# Heavy and light chain mutations in an antibody Fv against catechol 2,3-dioxygenase

The target is catechol 2,3-dioxygenase from Hyphomicrobiales: MSAVRYFVRDVQEAIAFYTDVLEFELIAQYGPAMAIVRRGSLTLWLAGPRSSAAQPTAEGETPSAGGWNRIVLITDDLTSRQAGIEAAGCTIRVPLRTGPGGSQLVILDPSGNSIELFEEG

The starting Fv, numbered sequentially along each chain: VH: QVQLVQSGAEVKKPGSSVKVSCKASGYTFTNLSVSWVRQAPGQGLEYLGIIMDLIGETNYNEKFKGRVTITADKSTSTAYMELSSLRSEDTAVYYCARQVIDRSPKNAISWVWGQGTMVTVSS VL: DVVMTQSPLSLPVTLGQPASISCRSSQSVVTSSGTDFLYWFQQRPGQSPRRLIYEGFNRASGVPDRFSGSGSGTDFTLKISRVEAEDVGVYYCMQLFFLPLTFGQGTKLEIK

In silico complex, binder last:
């Protein structure tokens, strides 16, 4: 069993995004510090600023969102979903593009974490 | 629908320890944190500590740090609170409570309380 | 520790009349997205506490609509629009924003 940790600026905001927009299920919440959400076999740990994981390392590095590593959600009818994602006010990081293996759309959560929606060709 | 059933009342002597159990039933395998709270006779509610089941982390009220140990057994859906070096002022009803996800209206955190366990400390 | 202060501590009410209980926290218990980690519990005589209001204003399942929660940040109110005999008991607020979790002192509601 494995999980991915995403750092978020506000745990409640992140829960609403992942459950309402991306159809994750809320599994656990530990006050404002952290939540666990799941979609299928993918488990995501949403770590807020008050979590132990978000504190600076002994060397002074502060964990943050914003990188290009990302979860990938297999998605049907990606063209239709892009319109809904834009209507929900989500930021598109990489617009819809289509290649030999399928179509890709990269969006940001409210904290700047990347999420890829992928439709198989 | 979650139900929490706690172990029975105990009478203890000063200096001894007590271990109270809290078993969940009717729960749909999503385990959240378990908190322990006590209420001395005629008094209000006082937090002892919490265990975050899925990650195994604990936090204890500083007042009780060193005397309180909270554990969980996932295979039996049971949490335990042990209080050591008992004193007469530890006489109280001890409650467990589980945070649950209330999906109405939406994915909010609420609580389910156990029935309470009376612990009496007397010589 | 965050101090939760309830007012009044004793609340005699005539049947059918409204009741109001105040809870103030020494520090804000609202997230940046506007979620208040403030909870109300009811404890009837001889019983364990039961959930009443969660996250500031949401009624728990099975709680009559005469109960409502309001407020945000540091100042919260529990209201009962028409007090009934079954409402006798002690009402507690609690914050879940900071550790340790802390409770108000309790407000004893009685029928006069």
């Amino acid at each position: 069993m494995s999980a991915v940790r995403y750092f978020v600026r506000d745990v409640q905001e992140a829960i609403a995004f992942y459950t309402d927009v991306l159809e994750f299920e809320l599994i656990a919440q530990y006050g404002p510090a952290m939540a666990i959400v799941r979609r299928g076999s993918l488990t995501l740990w949403l770590a807020g600023p008050r979590s132990s994981a978000a504190q600076p390392t002994a060397e002074g590095e502060t964990p943050s969102a914003g990188g290009w590593n990302r979860i990938v959600l297999i998605t049907d009818d990606l063209t239709s979903r892009q319109a809904g994602i834009e209507a929900a006010g989500c930021t598109i990081r990489v617009p819809l593009r289509t290649g030999p293996g399928g179509s890709q759309l990269v969006i940001l959560d409210p904290s700047g974490n990347s999420i890829e929606l992928f439709e198989e060709g | 629908q979650v139900q929490l059933v706690q172990s029975g009342a105990e009478v203890k002597k000063p200096g001894s320890s007590v271990k109270v159990s809290c078993k969940a039933s009717g729960y749909t395998f999503t385990n959240l944190s378990v908190s322990w709270v006590r209420q001395a006779p005629g008094q209000g509610l006082e937090y002892l500590g919490i265990i975050m089941d899925l990650i195994g982390e604990t936090n204890y009220n500083e007042k009780f740090k060193g005397r309180v140990t909270i554990t969980a057994d996932k295979s039996t859906s049971t949490a335990y609170m042990e209080l050591s070096s008992l004193r007469s002022e530890d006489t109280a009803v001890y409650y467990c409570a589980r945070q649950v996800i209330d999906r109405s209206p939406k994915n909010a955190i609420s609580w389910v309380w156990g029935q309470g366990t009376m612990v009496t400390v007397s010589s | 520790d965050v101090v939760m202060t309830q007012s009044p501590l004793s609340l005699p009410v005539t049947l059918g009349q409204p009741a109001s209980i105040s809870c103030r926290s020494s520090q804000s218990v609202v997230t940046s997205s506007g979620t208040d980690f403030l909870y109300w519990f009811q404890q009837r005589p001889g019983q364990s506490p039961r959930r009443l209001i969660y996250e500031g204003f949401n009624r728990a399942s099975g709680v009559p609509d005469r109960f409502s929660g309001s407020g945000s940040g540091t100042d919260f109110t529990l209201k009962i629009s028409r007090v009934e005999a079954e409402d006798v008991g002690v009402y507690y607020c609690m914050q879940l924003f900071f550790l340790p979790l802390t409770f108000g002192q309790g407000t004893k509601l009685e029928i006069k």

All structures and changes in binding described here are computed predictions, not measurements.

## Light D36N

Against the target, the light D36N variant is predicted to perform on par with the parent sequence, here the starting Fv. Neither Asp nor Asn at this CDR-L1 position keeps a steady contact with the target, which is probably why removing the negative charge matters little. Light Asp36 stays.

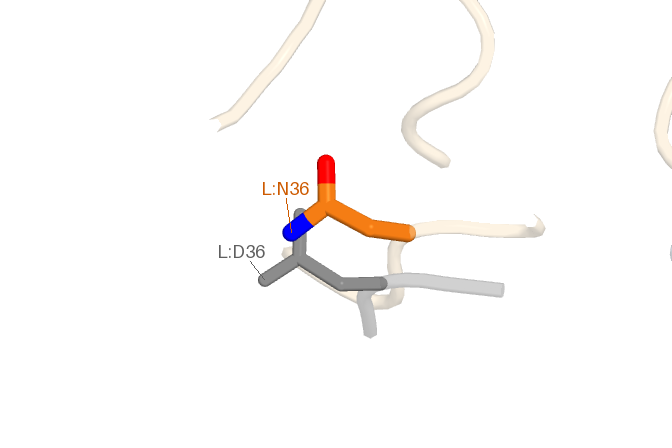
Light D36N, with the old side chain in gray and the new one in orange; target residues, blue in the close-ups, are too distant to appear here. Each close-up shows one of several predicted models, with close polar atoms joined by dashes; the text counts only contacts that most of the models share.

## Light S33R

For light S33R, the prediction is that binding worsens. Light Ser33 in CDR-L1 hydrogen-bonds to target Asp10 through both backbone and side-chain interactions. Arginine might seem a natural partner for aspartate, but the variant cannot be placed reliably on the target. A short hydroxyl plausibly fits where a long, charged side chain cannot, and serine is retained.

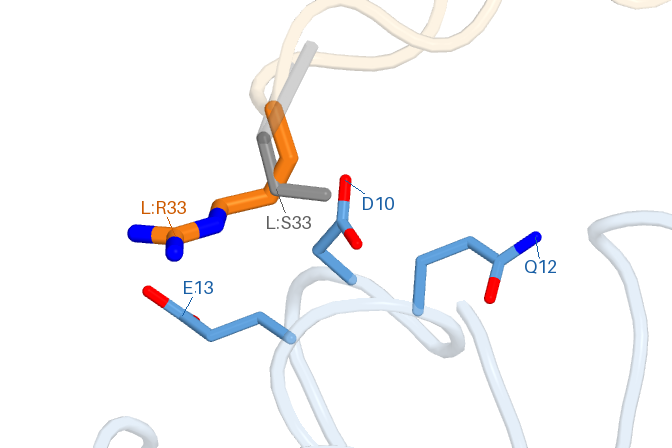
Light S33R with target Asp10, Gln12 and Glu13.

## Light F37S

The complex bearing light F37S is predicted to be looser than that of the parent sequence. The ring of light Phe37, also in CDR-L1, lies against target Gly31, whose lack of a side chain lets a flat group approach the backbone. The serine variant gives no trustworthy binding geometry, so loss of that cover is only an inferred cause. Phenylalanine stays.

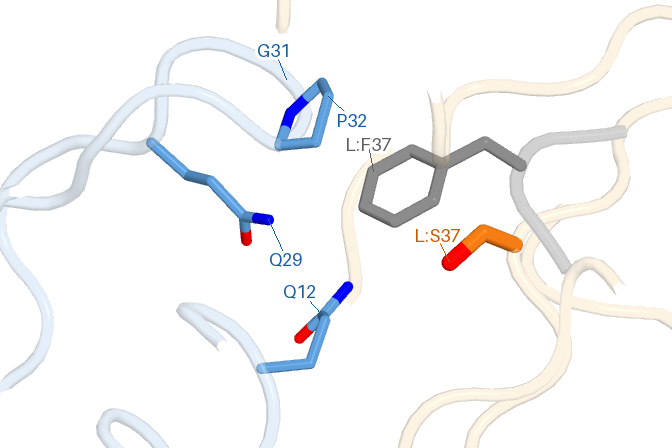
Light F37S with target Gln12, Gln29, Gly31 and Pro32.

## Heavy T30S

The binder is altered by heavy T30S, and its predicted grip tightens greatly. Heavy Thr30 in CDR-H1 only grazes target Ile27, and serine, one methyl group smaller, has no lasting target contact. Elsewhere, heavy Ile55 gains packing against target Tyr30.

Removing the methyl may let the heavy chain loops settle differently, though the contacts do not explain so large a gain. This variant becomes the parent sequence.

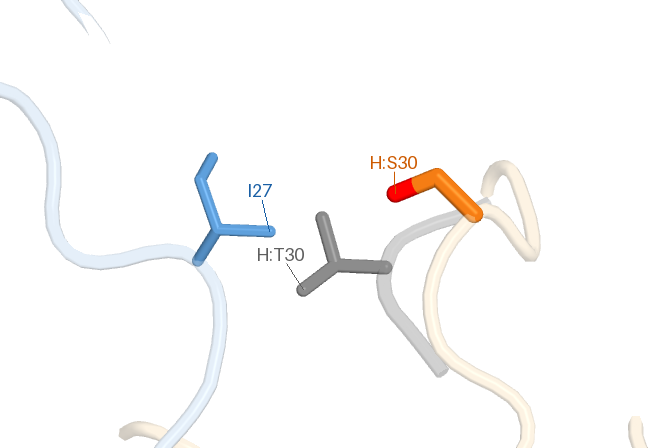
Heavy T30S with target Ile27.

## Heavy M52F

Following heavy M52F, the Fv is expected to bind far more weakly. Both side chains at this CDR-H2 position rest against target Tyr30, but with phenylalanine, packing is lost between heavy Ile55 and target Tyr30, heavy Ile101 and target Ile27, and heavy Arg103 and target Glu25.

Heavy Gln99 gains a hydrogen bond to the backbone of target Gly31, and light Phe37 reaches target Gln12, without making up the loss. A rigid ring replacing a flexible chain may shift how the Fv sits. Methionine is kept.

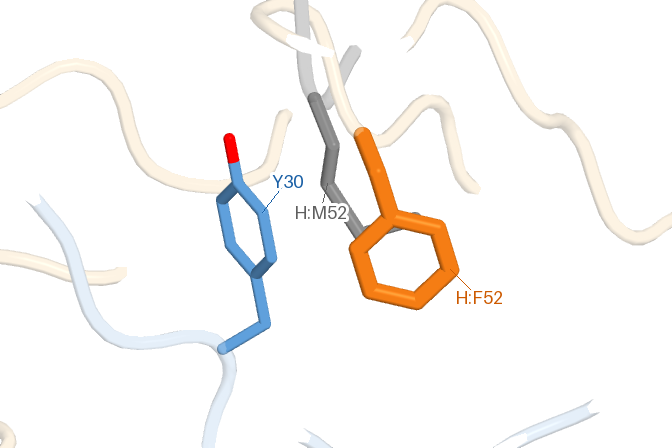
Heavy M52F with target Tyr30.

## Heavy W111F

The heavy W111F variant performs about as well as the parent sequence in the prediction. Neither aromatic residue at this CDR-H3 position steadily touches the target. Heavy Ile101 picks up target Ala28 and light Phe37 picks up target Gln12, while heavy Arg103 loses its packing with target Glu25. These shifts are apparently minor or cancel out, and the mutation is not carried forward.

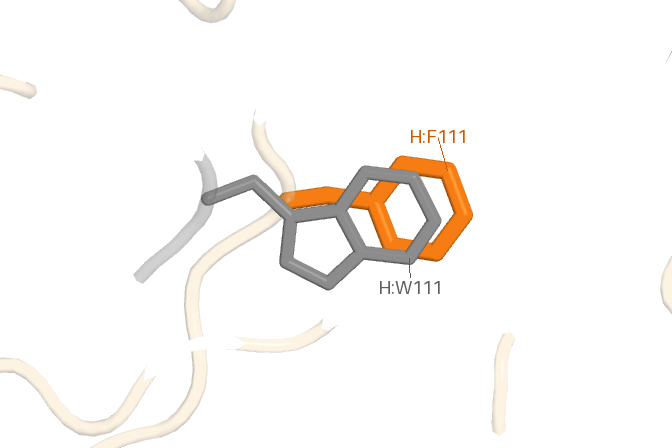
Heavy W111F, with no target residue near enough to draw.

## Heavy M52L

With heavy M52L, computed binding worsens. Leucine still meets target Tyr30, and light Phe37 gains target Gln12, but packing is lost between heavy Ile55 and target Tyr30 and between heavy Arg103 and target Glu25.

Leucine and phenylalanine both cost heavy Ile55 its contact with the tyrosine, suggesting that slender, unbranched methionine leaves room for both heavy residues to share the ring. Heavy Met52 stays.

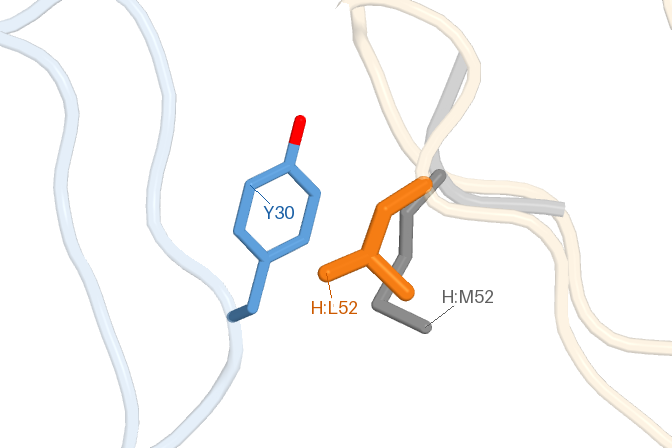
Heavy M52L with target Tyr30.

## Heavy N31L

The modelled complex with heavy N31L is likely looser than with the parent sequence. Heavy Asn31 in CDR-H1 brushes target Ile27, Ala28 and Tyr30. Leucine keeps only the faint contacts with the first two, and heavy Arg103 loses its packing against target Glu25. The extra hydrophobic surface seems to find nowhere to bury itself, and the mutation is dropped.

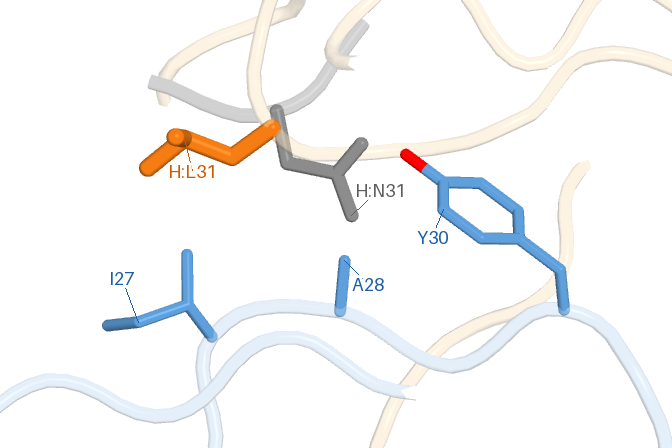
Heavy N31L with target Ile27, Ala28 and Tyr30.

## Light F37L

The binder takes light F37L, and its predicted hold loosens sharply. In the current parent sequence, light Phe37 covers target Gly31 and Pro32, whereas leucine reaches only the proline. Together with the serine result, this suggests that the target loop needs a broad, flat ring and that hydrophobicity alone is not enough. Light Phe37 remains.

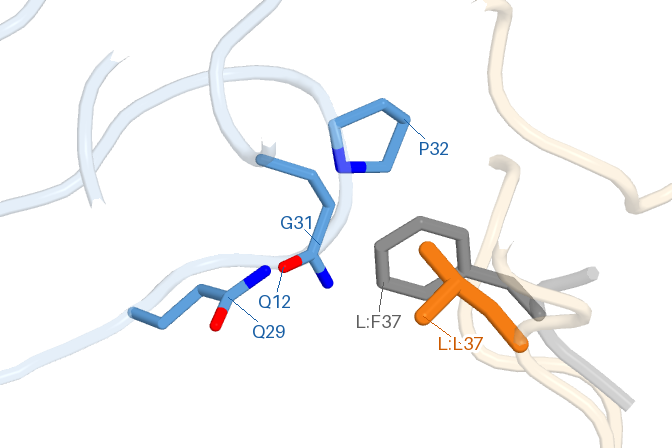
Light F37L with target Gln12, Gln29, Gly31 and Pro32.

## Heavy N31W

Following heavy N31W, the Fv is predicted to bind more weakly. Tryptophan gives up asparagine's glancing contacts with target Ile27, Ala28 and Tyr30 and forms no stable ones of its own, although heavy Leu32 and Ile101 gain packing against target Ala28. As with leucine, a larger, more hydrophobic residue seems less suited to this edge than a small polar one. Asparagine is kept.

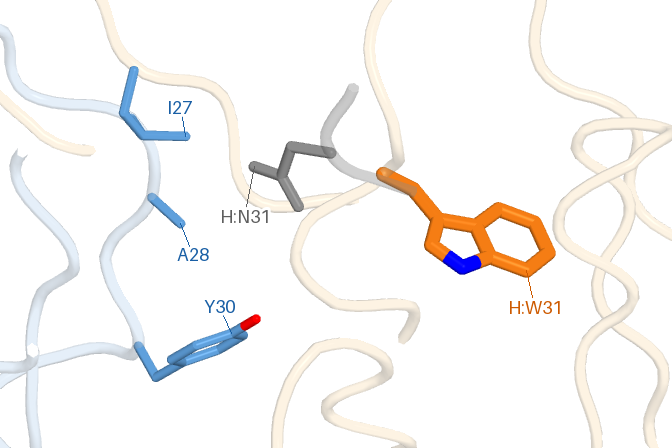
Heavy N31W with target Ile27, Ala28 and Tyr30.

## Light L96Y

Against the target, the light L96Y variant is predicted to outperform the parent sequence. Light Leu96 in CDR-L3 only skims target Gly31 and Pro32, while tyrosine sits against target Tyr30 and Gly31. Light Phe37 also gains contact with target Gln12. The longer, flatter side chain probably fills space that leucine leaves open. Light L96Y joins heavy T30S in the parent sequence.

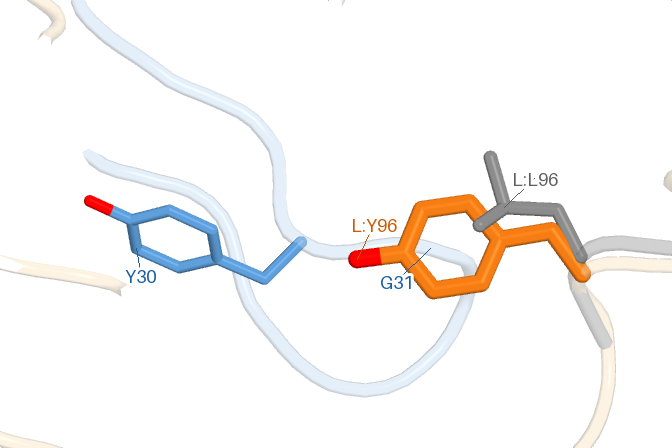
Light L96Y with target Tyr30 and Gly31.

## Heavy S33D

For heavy S33D, predicted binding improves. Heavy Ser33 in CDR-H1 already lies against target Tyr30, and aspartate keeps that contact while adding a hydrogen bond to it. A carboxylate is a good acceptor for a tyrosine hydroxyl.

Target Gln29 also gains hydrogen bonds, one to its backbone from heavy Gln99 and another with light Glu55, so the benefit may come from this wider polar network. The mutation is carried into the parent sequence.

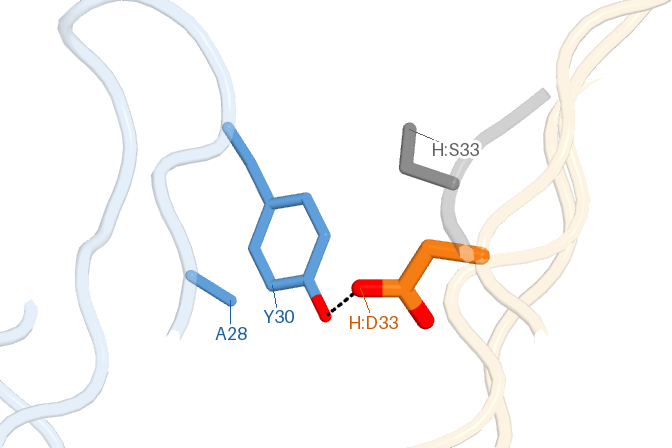
Heavy S33D with target Ala28 and Tyr30.

## Heavy Q99N

The complex bearing heavy Q99N is expected to be looser than that of the parent sequence. Asparagine at this CDR-H3 position preserves the hydrogen bond to the backbone of target Gln29. However, heavy Lys106 loses its packing against target Thr19 and its bond to that residue's backbone, and heavy Asn107 loses its hydrogen bond to the same threonine.

Heavy Arg103 regains packing with target Glu25, which does not compensate. Making the same bond with a shorter side chain may tug the loop away from target Thr19. Glutamine stays.

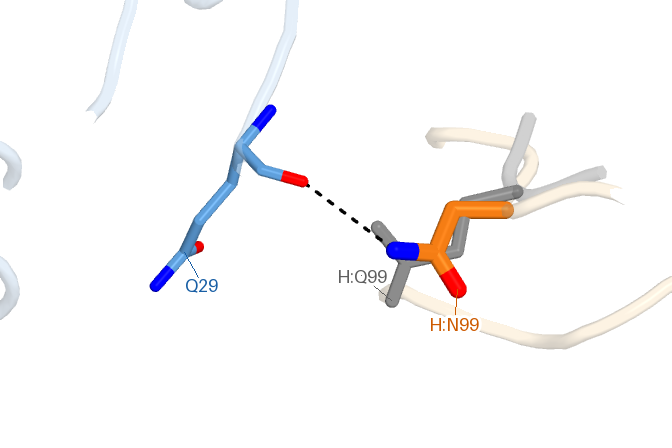
Heavy Q99N with target Gln29.

## Light F97Y

The binder is altered by light F97Y, and its modelled grip stays about as it was. Either ring at this CDR-L3 position lies against target Pro32 and Arg50. The tyrosine variant adds a backbone hydrogen bond with that arginine but no clear benefit, suggesting that the shared ring does most of the work. Light Phe97 is retained.

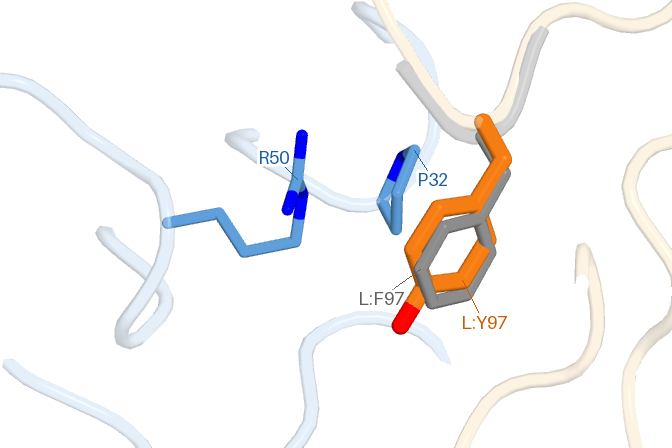
Light F97Y with target Pro32 and Arg50.

## The final sequence

The best design combines heavy T30S, heavy S33D and light L96Y. It is predicted to bind far better than the starting Fv, with a confidently modelled interface.

Its sequence is: VH: QVQLVQSGAEVKKPGSSVKVSCKASGYTFSNLDVSWVRQAPGQGLEYLGIIMDLIGETNYNEKFKGRVTITADKSTSTAYMELSSLRSEDTAVYYCARQVIDRSPKNAISWVWGQGTMVTVSS VL: DVVMTQSPLSLPVTLGQPASISCRSSQSVVTSSGTDFLYWFQQRPGQSPRRLIYEGFNRASGVPDRFSGSGSGTDFTLKISRVEAEDVGVYYCMQYFFLPLTFGQGTKLEIK

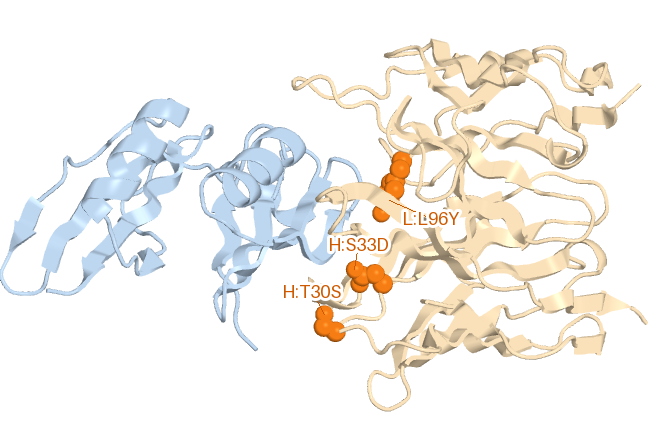
The whole final complex, with the target in pale blue, the binder in pale orange, and heavy Ser30, heavy Asp33 and light Tyr96 as orange spheres.

## What this target wants from a binder

The predictions favor a binder that surrounds target Gln29 through Pro32. Target Tyr30 takes an acceptor at heavy 33, flexible methionine at heavy 52 and packing from heavy Ile55. Aromatic rings at light 37, 96 and 97 cover target Gly31 and Pro32, while heavy Gln99 and light Glu55 hydrogen-bond to target Gln29.

Around this core, the models favor serine at heavy 30, asparagine at heavy 31 and serine at light 33 beside target Asp10. They also show salt bridges from heavy Arg103 to target Glu25 and from heavy Lys106 to target Asp20, although no variant mutates those residues.

The predictions argue against bulky hydrophobic residues at heavy 31, a branched or aromatic residue at heavy 52, a shorter amide at heavy 99, arginine at light 33 and loss of the ring at light 37.